Student: How does an antibody grip a site that mixes exposed hydrophobic side chains, a glycine-rich loop and a run of glutamates? This one belongs to a DUF2158 domain-containing protein from Bradyrhizobium.

Target: MELKAGDIVMLKSGGQPLTVADVKGDDVTCLWMGAEGDLFRETLPLAVLERLEEVDEDEDEDDDDEE

Starting antibody Fv: VH: EVQLVESGGGLVQPGGSLRLSCAASGFTFSDFSMNWVRQAPGKGLEWVGEIIVFKKYRTTHYAESVKGRFTISRDDSKNSLYLQMNSLKTEDTAVYYCARDGRNYGATLSEADQEDPWGQGTTVTVSS VL: DIVMTQTPLSLSVTPGQPASISCKSSQSVVNLAFYTYLNWVLQKPGQSPQRLIYEVSNRLSGVPDRFSGSGSGTDFTLKISRVEAEDVGVYYCMQDFKGQTFGQGTKLEIK

Structure prediction before any mutation:
């Protein structure tokens, strides 16, 4: 599995999505937000991460506008 | 109103296949993770699997009892969730529910978005 | 897999009296941002399941305030301060930290 900054990953053990900030060999620096808005950063082994796959957004809409 | 409606259940022989559908309405389907949960006759609830949604990213996870046999997919243009069931066994006999996932990934959804609809269920019977 | 163990599995309660259900998880269900993935789900007779409580103690919209959740670590409790006839059904604790796992269920009946 090859990761780059900006990829979205999850711990295989459970929990929330994390954003990859940096990759040095098997050391992956991840970012996430806490419930109170604090930014957390932790370096995690590549082997414990699952990458989420990006899907095509061509049909996505922004139907936030009503009326 | 937020609604989920399952369909596709029926009687099938062991080793057979079925595809269940879950039609969603009343919310932006493409923004939400979804789950399949089943309930064998007279038994408790058992998770089958999920399709996780985070922005434009997706992943699927499965209960060990169905891994390799069942596949979850979605078609966001049709507001539909699917469960493809292959190599069915008698122990797969159950009512199958689709349910919207309301997990808070460290942030709180608005109160309006904290409704977690479940469908009415569709019955799958696997017997000879 | 994370195992969820409920006690008791059955309750018979006089209307107006309290009820309490215990749930233990076999391991932590707390994420890196200190969110606890512990939920309570009710299935009334002949109905689909409905989630009552998320993150230990937060009631979903429309859930009466006689329902309260508490707990920490791996030990969690659902309480109903005054049981009413409409509360009859099977109550499940559920973790959604890694996949989902339901407890065995607690059947609540009116005496």
């Amino acid at each position: 599995m090859e990761l780059k900054a900006g990829d979205i990953v999850m711990l295989k053990s459970g929990g929330q999505p994390l954003t990859v900030a940096d990759v040095k060999g098997d050391d992956v620096t991840c970012l996430w937000m806490g419930a109170e808005g604090d930014l957390f950063r932790e370096t995690l082994p590549l082997a414990v991460l699952e990458r989420l796959e990006e899907v095509d957004e061509d049909e996505d809409e922004d139907d936030d506008d009503e009326e | 109103e937020v609604q989920l409606v399952e369909s596709g259940g029926g009687l099938v022989q062991p080793g057979g296949s079925l595809r269940l559908s879950c039609a969603a309405s009343g919310f932006t389907f493409s923004d939400f993770s979804m789950n399949w949960v089943r309930q064998a006759p007279g038994k408790g609830l058992e998770w089958v699997g999920e399709i996780i949604v985070f922005k434009k990213y997706r992943t699927t996870h499965y209960a060990e009892s169905v891994k390799g046999r069942f596949t979850i997919s979605r078609d966001d243009s049709k507001n539909s969730l699917y469960l493809q069931m292959n190599s069915l066994k008698t122990e797969d006999t159950a009512v199958y529910y689709c349910a919207r996932d309301g997990r808070n990934y460290g942030a709180t959804l608005s109160e309006a978005d904290q409704e977690d609809p479940w469908g009415q269920g569709t019955t799958v019977t696997v017997s000879s | 897999d994370i195992v969820m163990t409920q006690t008791p599995l059955s309750l018979s309660v006089t209307p107006g009296q309290p009820a309490s259900i215990s749930c233990k998880s076999s391991q932590s269900v707390v994420n890196l941002a200190f969110y606890t993935y512990l939920n309570w789900v009710l299935q009334k007779p002949g109905q689909s399941p409905q989630r009552l409580i998320y993150e230990v103690s937060n009631r979903l919209s429309g859930v009466p305030d006689r329902f309260s959740g508490s707990g920490s670590g791996t030990d969690f409790t659902l309480k109903i301060s005054r049981v009413e006839a409409e509360d009859v059904g099977v109550y499940y604790c559920m973790q959604d930290f890694k996949g989902q796992t339901f407890g065995q269920g607690t059947k609540l009946e009116i005496k």

Tutor: It has to combine nonpolar packing with hydrogen bonding. All structures and binding outcomes here are computed predictions, not laboratory measurements. Numbering is sequential along each chain. Antibody residues are marked heavy or light; the rest are the target's.

Student: Heavy Tyr57 lies against target Ile8, Leu52, Glu53 and Glu54. What does tyrosine 57 to isoleucine do?

Tutor: Predicted binding is about the same, so the start remains the current lead. Isoleucine keeps all but Glu53, while the antibody shifts and loses hydrogen bonds to Glu50 and Glu53.

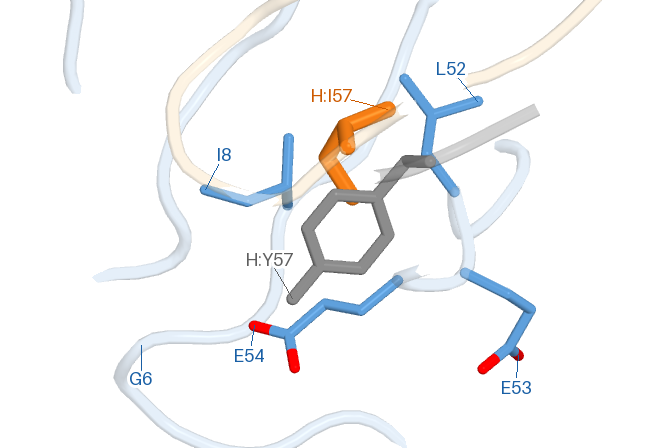
Heavy tyrosine 57 to isoleucine near Ile8 and Leu52, with the old side chain gray, the new orange and target residues blue. Each close-up shows one of several predicted models, with close polar atoms joined by dashes; the text goes by what most predictions agree on, which may be fewer bonds.

Student: What about heavy tyrosine 57 to arginine, with light leucine 32 to aspartate? That leucine touches Trp32.

Tutor: Predicted binding is weaker, and no reliable complex emerges. Either charge may disrupt hydrophobic packing.

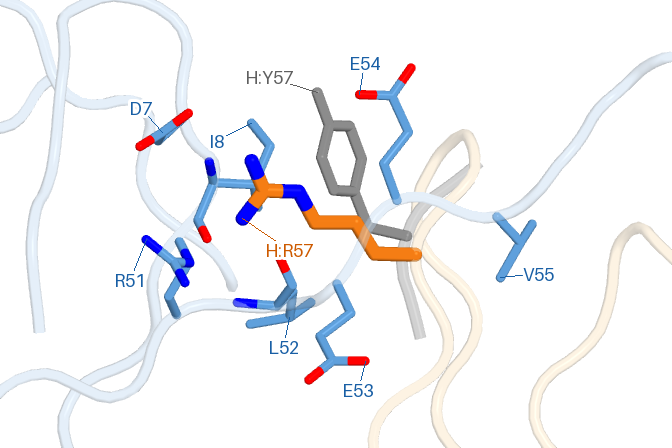
Heavy tyrosine 57 to arginine, overlaid on the earlier pose near Ile8 and Leu52.

Student: Light Ala33 grazes Trp32 and Gly34, and light Lys98 meets Ser13. How do alanine 33 to tryptophan and lysine 98 to glutamine fare?

Tutor: They weaken predicted binding and leave the placement uncertain. Tryptophan might crowd the site, but neither mutation is tested alone.

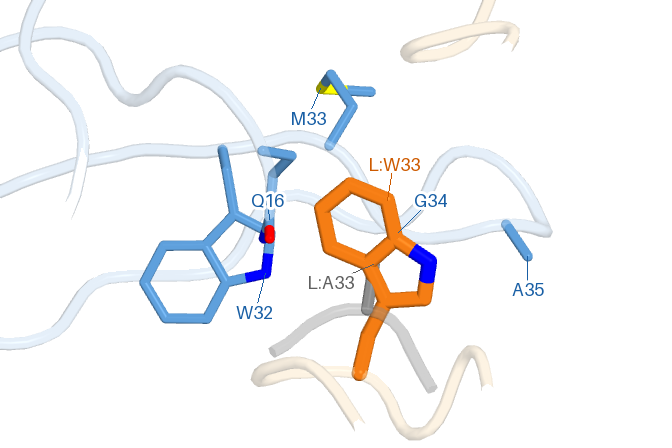
Light alanine 33 to tryptophan near Trp32 and Gly34.

Student: Heavy Phe54 covers Ile8 and Pro17; light Tyr37 skims Gly15 and Gln16. What of phenylalanine 54 to tyrosine with tyrosine 37 to arginine?

Tutor: Predicted binding hardly moves. Heavy Tyr54 keeps both partners, while the arginine finds no lasting one. A new hydrogen bond to Trp32 may offset one lost to Gln16.

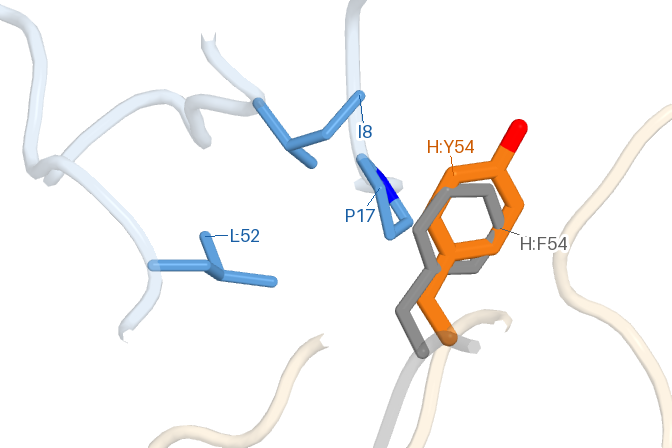
Heavy phenylalanine 54 to tyrosine near Ile8 and Pro17.

Student: Light Phe34 rests on Phe40. And phenylalanine 34 to tryptophan?

Tutor: Predicted binding is similar. Tryptophan makes no consistent contact, suggesting that the Phe40 packing contributes little.

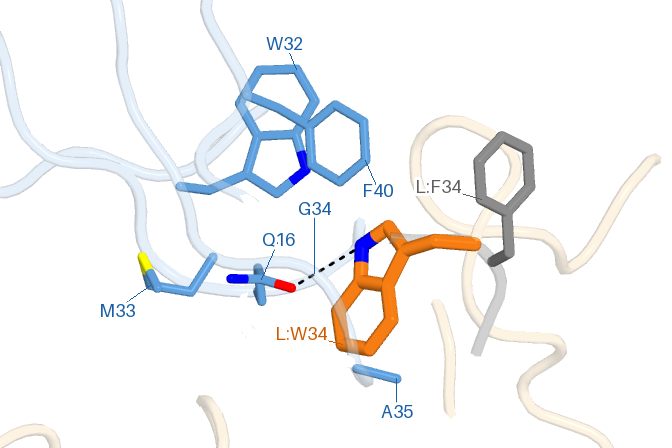
Light phenylalanine 34 to tryptophan near Phe40.

Student: At those same light positions, what about phenylalanine 34 to valine with tyrosine 37 to glutamine?

Tutor: Again, predicted binding holds level. Valine still reaches Phe40 and glutamine brushes Gly15, so neither ring seems essential in this design.

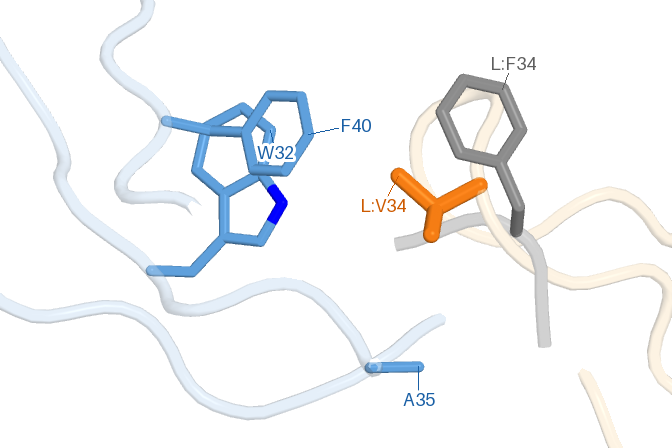
Light phenylalanine 34 to valine near Ala35 and Phe40.

Student: Back over Ile8 and Pro17, what does heavy phenylalanine 54 to aspartate do?

Tutor: It gives weaker predicted binding, with no dependable arrangement. A carboxylate probably pays to shed water against that nonpolar patch.

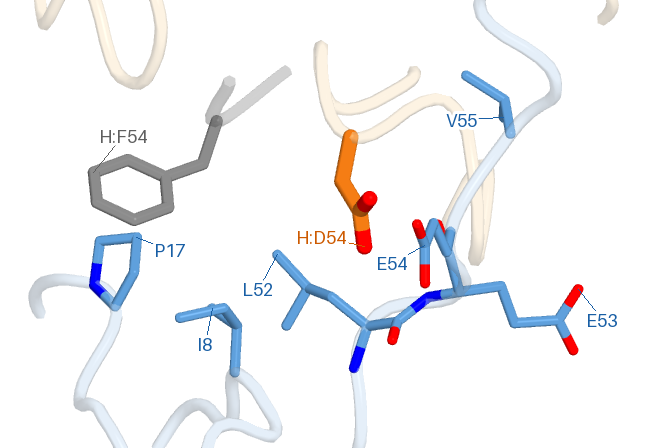
Heavy phenylalanine 54 to aspartate, overlaid on the earlier pose near Ile8 and Pro17.

Student: And heavy tyrosine 57 to tryptophan, against Ile8 and Leu52 through Glu54?

Tutor: Predicted binding is stronger, and this design becomes the current lead. The partners are unchanged, but the broader ring may cover them more fully.

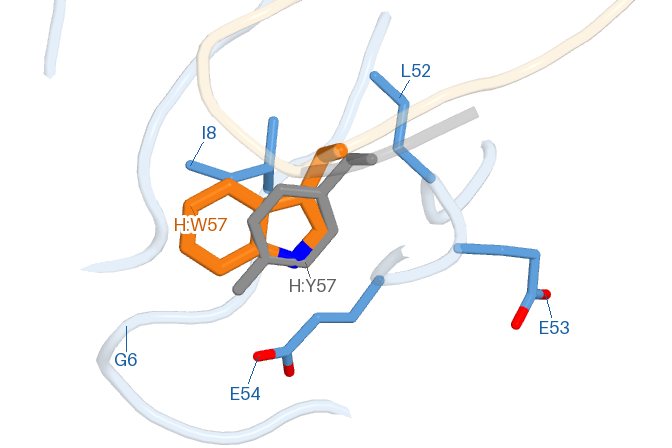
Heavy tyrosine 57 to tryptophan near Ile8, Leu52 and Glu54.

Student: Light Asn31 hydrogen-bonds to Gln16. What follows from asparagine 31 to aspartate?

Tutor: Stronger predicted binding, so it joins heavy Trp57 in the current lead. The bond persists, perhaps helped by a charged acceptor, and heavy Thr59 gains packing against Glu50.

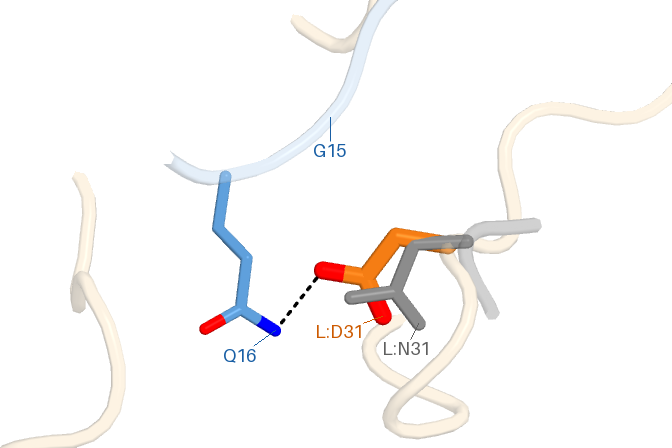
Light asparagine 31 to aspartate near Gly15 and Gln16.

Student: Heavy Thr59 bonds to Glu50 and touches Leu52; light Leu32 now meets Leu11 and Trp32. What about threonine 59 to tyrosine with leucine 32 to serine?

Tutor: Predicted binding is far weaker, without a convincing complex. Crowding by tyrosine or lost packing with serine could be responsible.

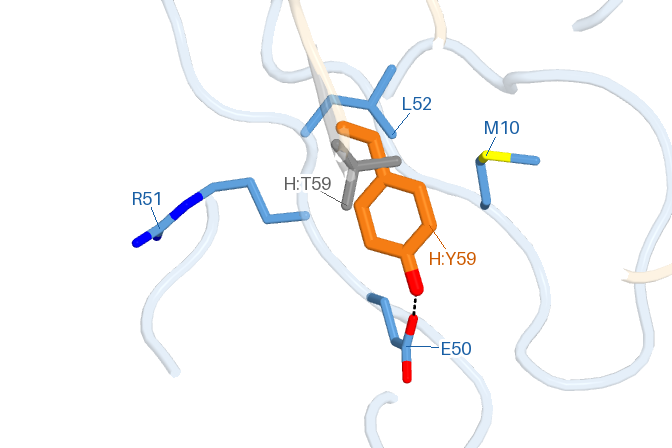
Heavy threonine 59 to tyrosine near Glu50 and Leu52.

Student: Light Phe97 lines Ser13 through Gly15, with a backbone bond to Gly15. How does phenylalanine 97 to tyrosine fare with heavy phenylalanine 54 to methionine, over Ile8 and Pro17?

Tutor: The pair weakens predicted binding. Tyrosine keeps the loop contacts while methionine loses Ile8, a plausible cause, although the added hydroxyl could also matter.

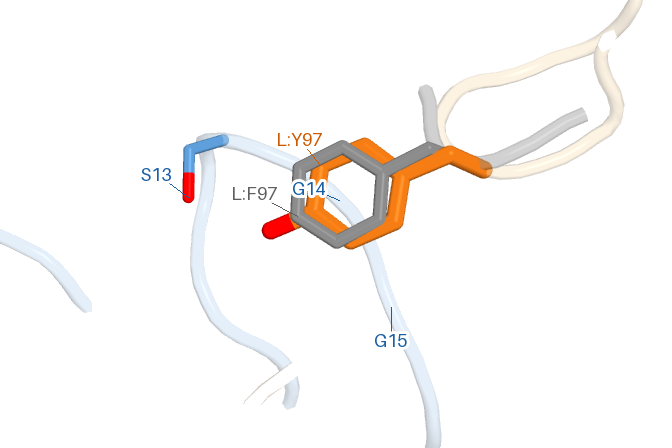
Light phenylalanine 97 to tyrosine near Ser13, Gly14 and Gly15.

Student: What about light aspartate 31 to threonine, at the bond to Gln16?

Tutor: Predicted binding weakens. Threonine only grazes Gly15 and Gln16, perhaps being too short to keep that bond.

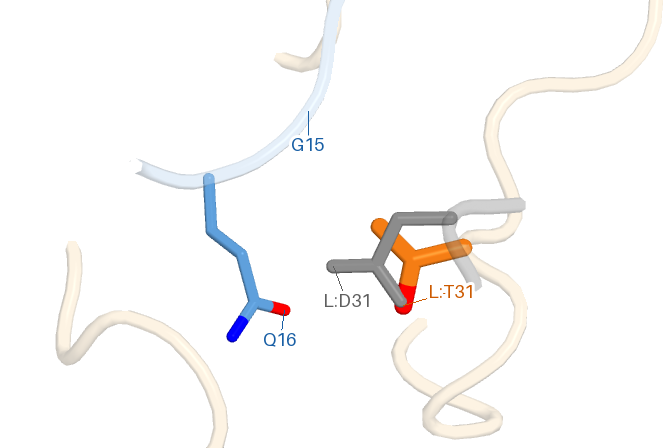
Light aspartate 31 to threonine near Gly15 and Gln16.

Student: And heavy tryptophan 57 to isoleucine, on the Ile8 and Leu52 patch?

Tutor: Predicted binding is much weaker. Isoleucine touches the same residues, but heavy Thr59 loses its hold on Glu50. Isoleucine roughly matches tyrosine in the starting design, so tryptophan probably offers coverage that both lack.

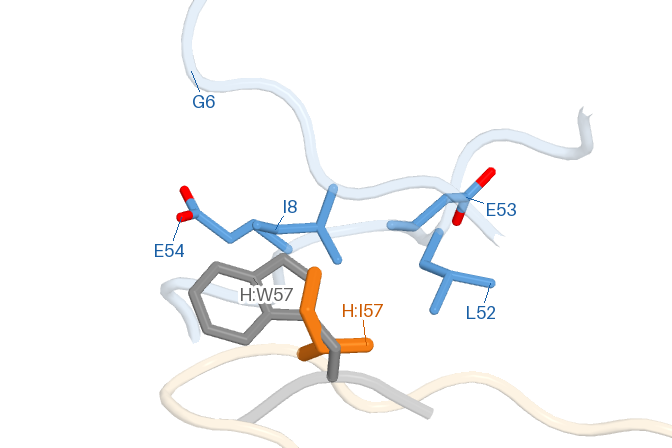
Heavy tryptophan 57 to isoleucine near Ile8 and Leu52.

Student: In the current lead, light Tyr37 rests against Gly15. What does tyrosine 37 to isoleucine give?

Tutor: Weaker predicted binding. Isoleucine has no stable contact, and light Asp31 loses its bond to Gln16. Since earlier paired designs tolerate arginine and glutamine here, the cause may be loop rearrangement rather than the missing ring alone.

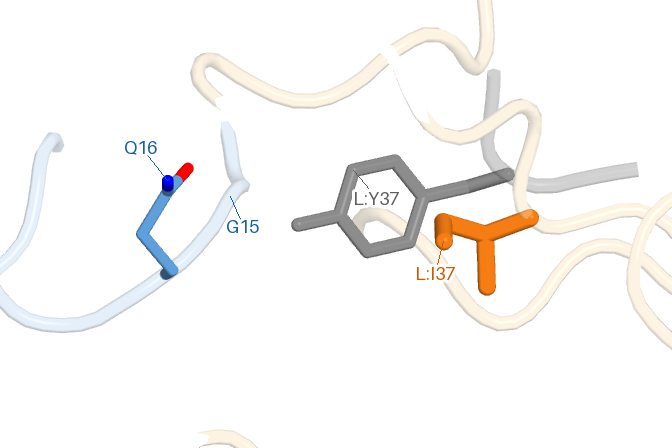
Light tyrosine 37 to isoleucine near Gly15 and Gln16.

Student: How about heavy threonine 59 to arginine, beside Glu50 and Leu52?

Tutor: Predicted binding is essentially unchanged, so threonine stays. Arginine forms a salt bridge with Glu50 and bonds to the Arg51 backbone, but immobilizing a long, solvated side chain may cancel the benefit.

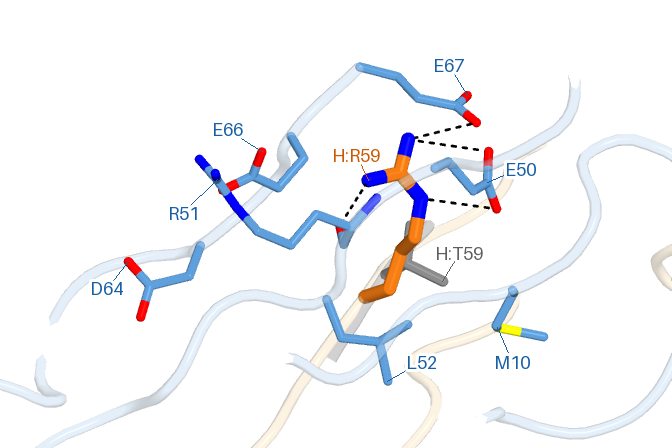
Heavy threonine 59 to arginine near Glu50 and Arg51.

Student: Heavy Ile52 touches Met10. What happens with isoleucine 52 to tryptophan?

Tutor: Predicted binding becomes far weaker, and the antibody has no clear placement. The space probably cannot hold so large a ring.

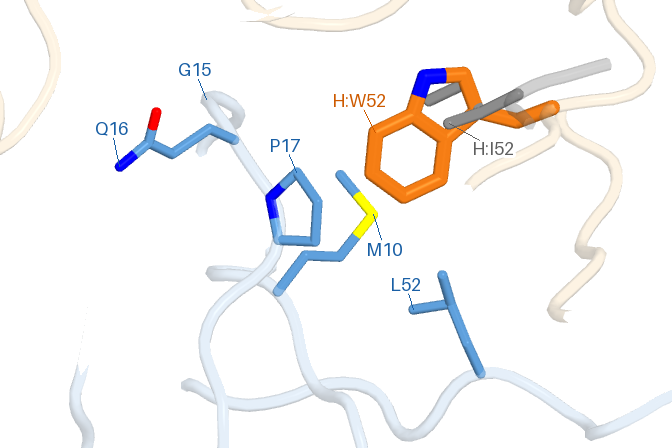
Heavy isoleucine 52 to tryptophan near Met10 and Pro17.

Student: What about light leucine 32 to valine, against Leu11 and Trp32, with light phenylalanine 97 to leucine, along Ser13 through Gly15?

Tutor: Together they make predicted binding stronger, and both enter the current lead. Valine keeps both partners and adds a backbone hydrogen bond to Trp32. Leucine retains the Gly14 contact and the Gly15 bond, while light Asp31 switches to the backbone of Gln16. Smaller side chains may let the loops settle closer, though neither mutation can be credited alone.

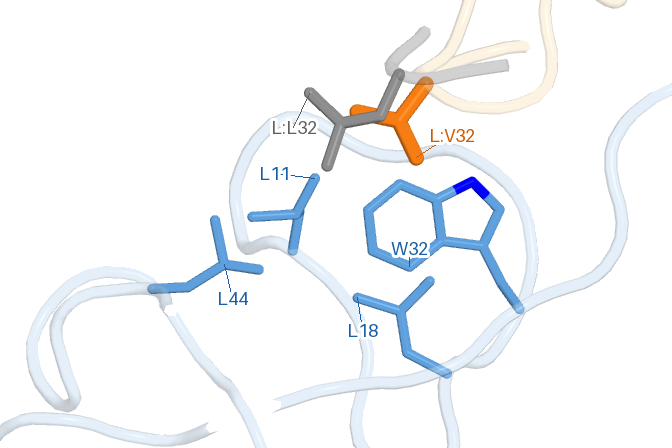
Light leucine 32 to valine near Leu11 and Trp32.

Student: And light tyrosine 37 to phenylalanine, against Gly15?

Tutor: There is little change in predicted binding, so tyrosine stays. The ring still meets Gly15, suggesting the hydroxyl is dispensable.

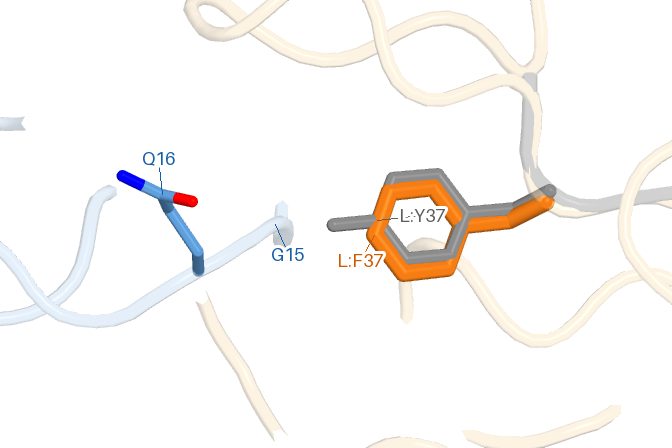
Light tyrosine 37 to phenylalanine near Gly15 and Gln16.

Student: Which design is best overall?

Tutor: The one carrying heavy Trp57 with light Asp31, Val32 and Leu97. Its predicted binding is far stronger than the start's, and its interface is modelled with confidence.

Best design: VH: EVQLVESGGGLVQPGGSLRLSCAASGFTFSDFSMNWVRQAPGKGLEWVGEIIVFKKWRTTHYAESVKGRFTISRDDSKNSLYLQMNSLKTEDTAVYYCARDGRNYGATLSEADQEDPWGQGTTVTVSS VL: DIVMTQTPLSLSVTPGQPASISCKSSQSVVDVAFYTYLNWVLQKPGQSPQRLIYEVSNRLSGVPDRFSGSGSGTDFTLKISRVEAEDVGVYYCMQDLKGQTFGQGTKLEIK

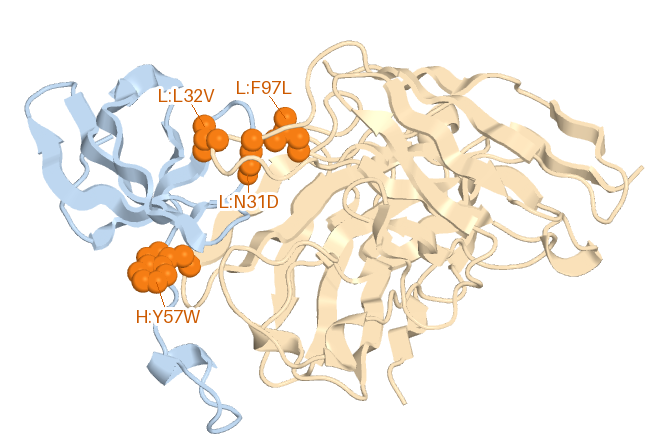
The whole final complex, with the target pale blue, the antibody pale orange and side chains differing from the start as orange spheres.

Student: So what does this target want from a binder?

Tutor: On the heavy chain, the predictions favor tryptophan at 57 over Ile8 and Leu52, an aromatic ring at 54 over Ile8 and Pro17, and the compact Ile52 against Met10. Heavy Thr59 and His61 hydrogen-bond to Glu50. Heavy Lys56 and Arg58, never varied here, pair with the backbone of Val55 and Glu53, and the lysine forms a salt bridge with Glu54.

On the light chain, they favor aspartate at 31 for Gln16, and modest aliphatic side chains at 32 and 97, taken together, beside Trp32 and the glycine loop. Light 34 is tolerant, and light 37 accepts phenylalanine as readily as tyrosine.

They argue against charges on the hydrophobic patches, excess bulk at heavy 52, threonine at light 31 and isoleucine at light 37. An extra salt bridge to Glu50 brings no clear predicted gain.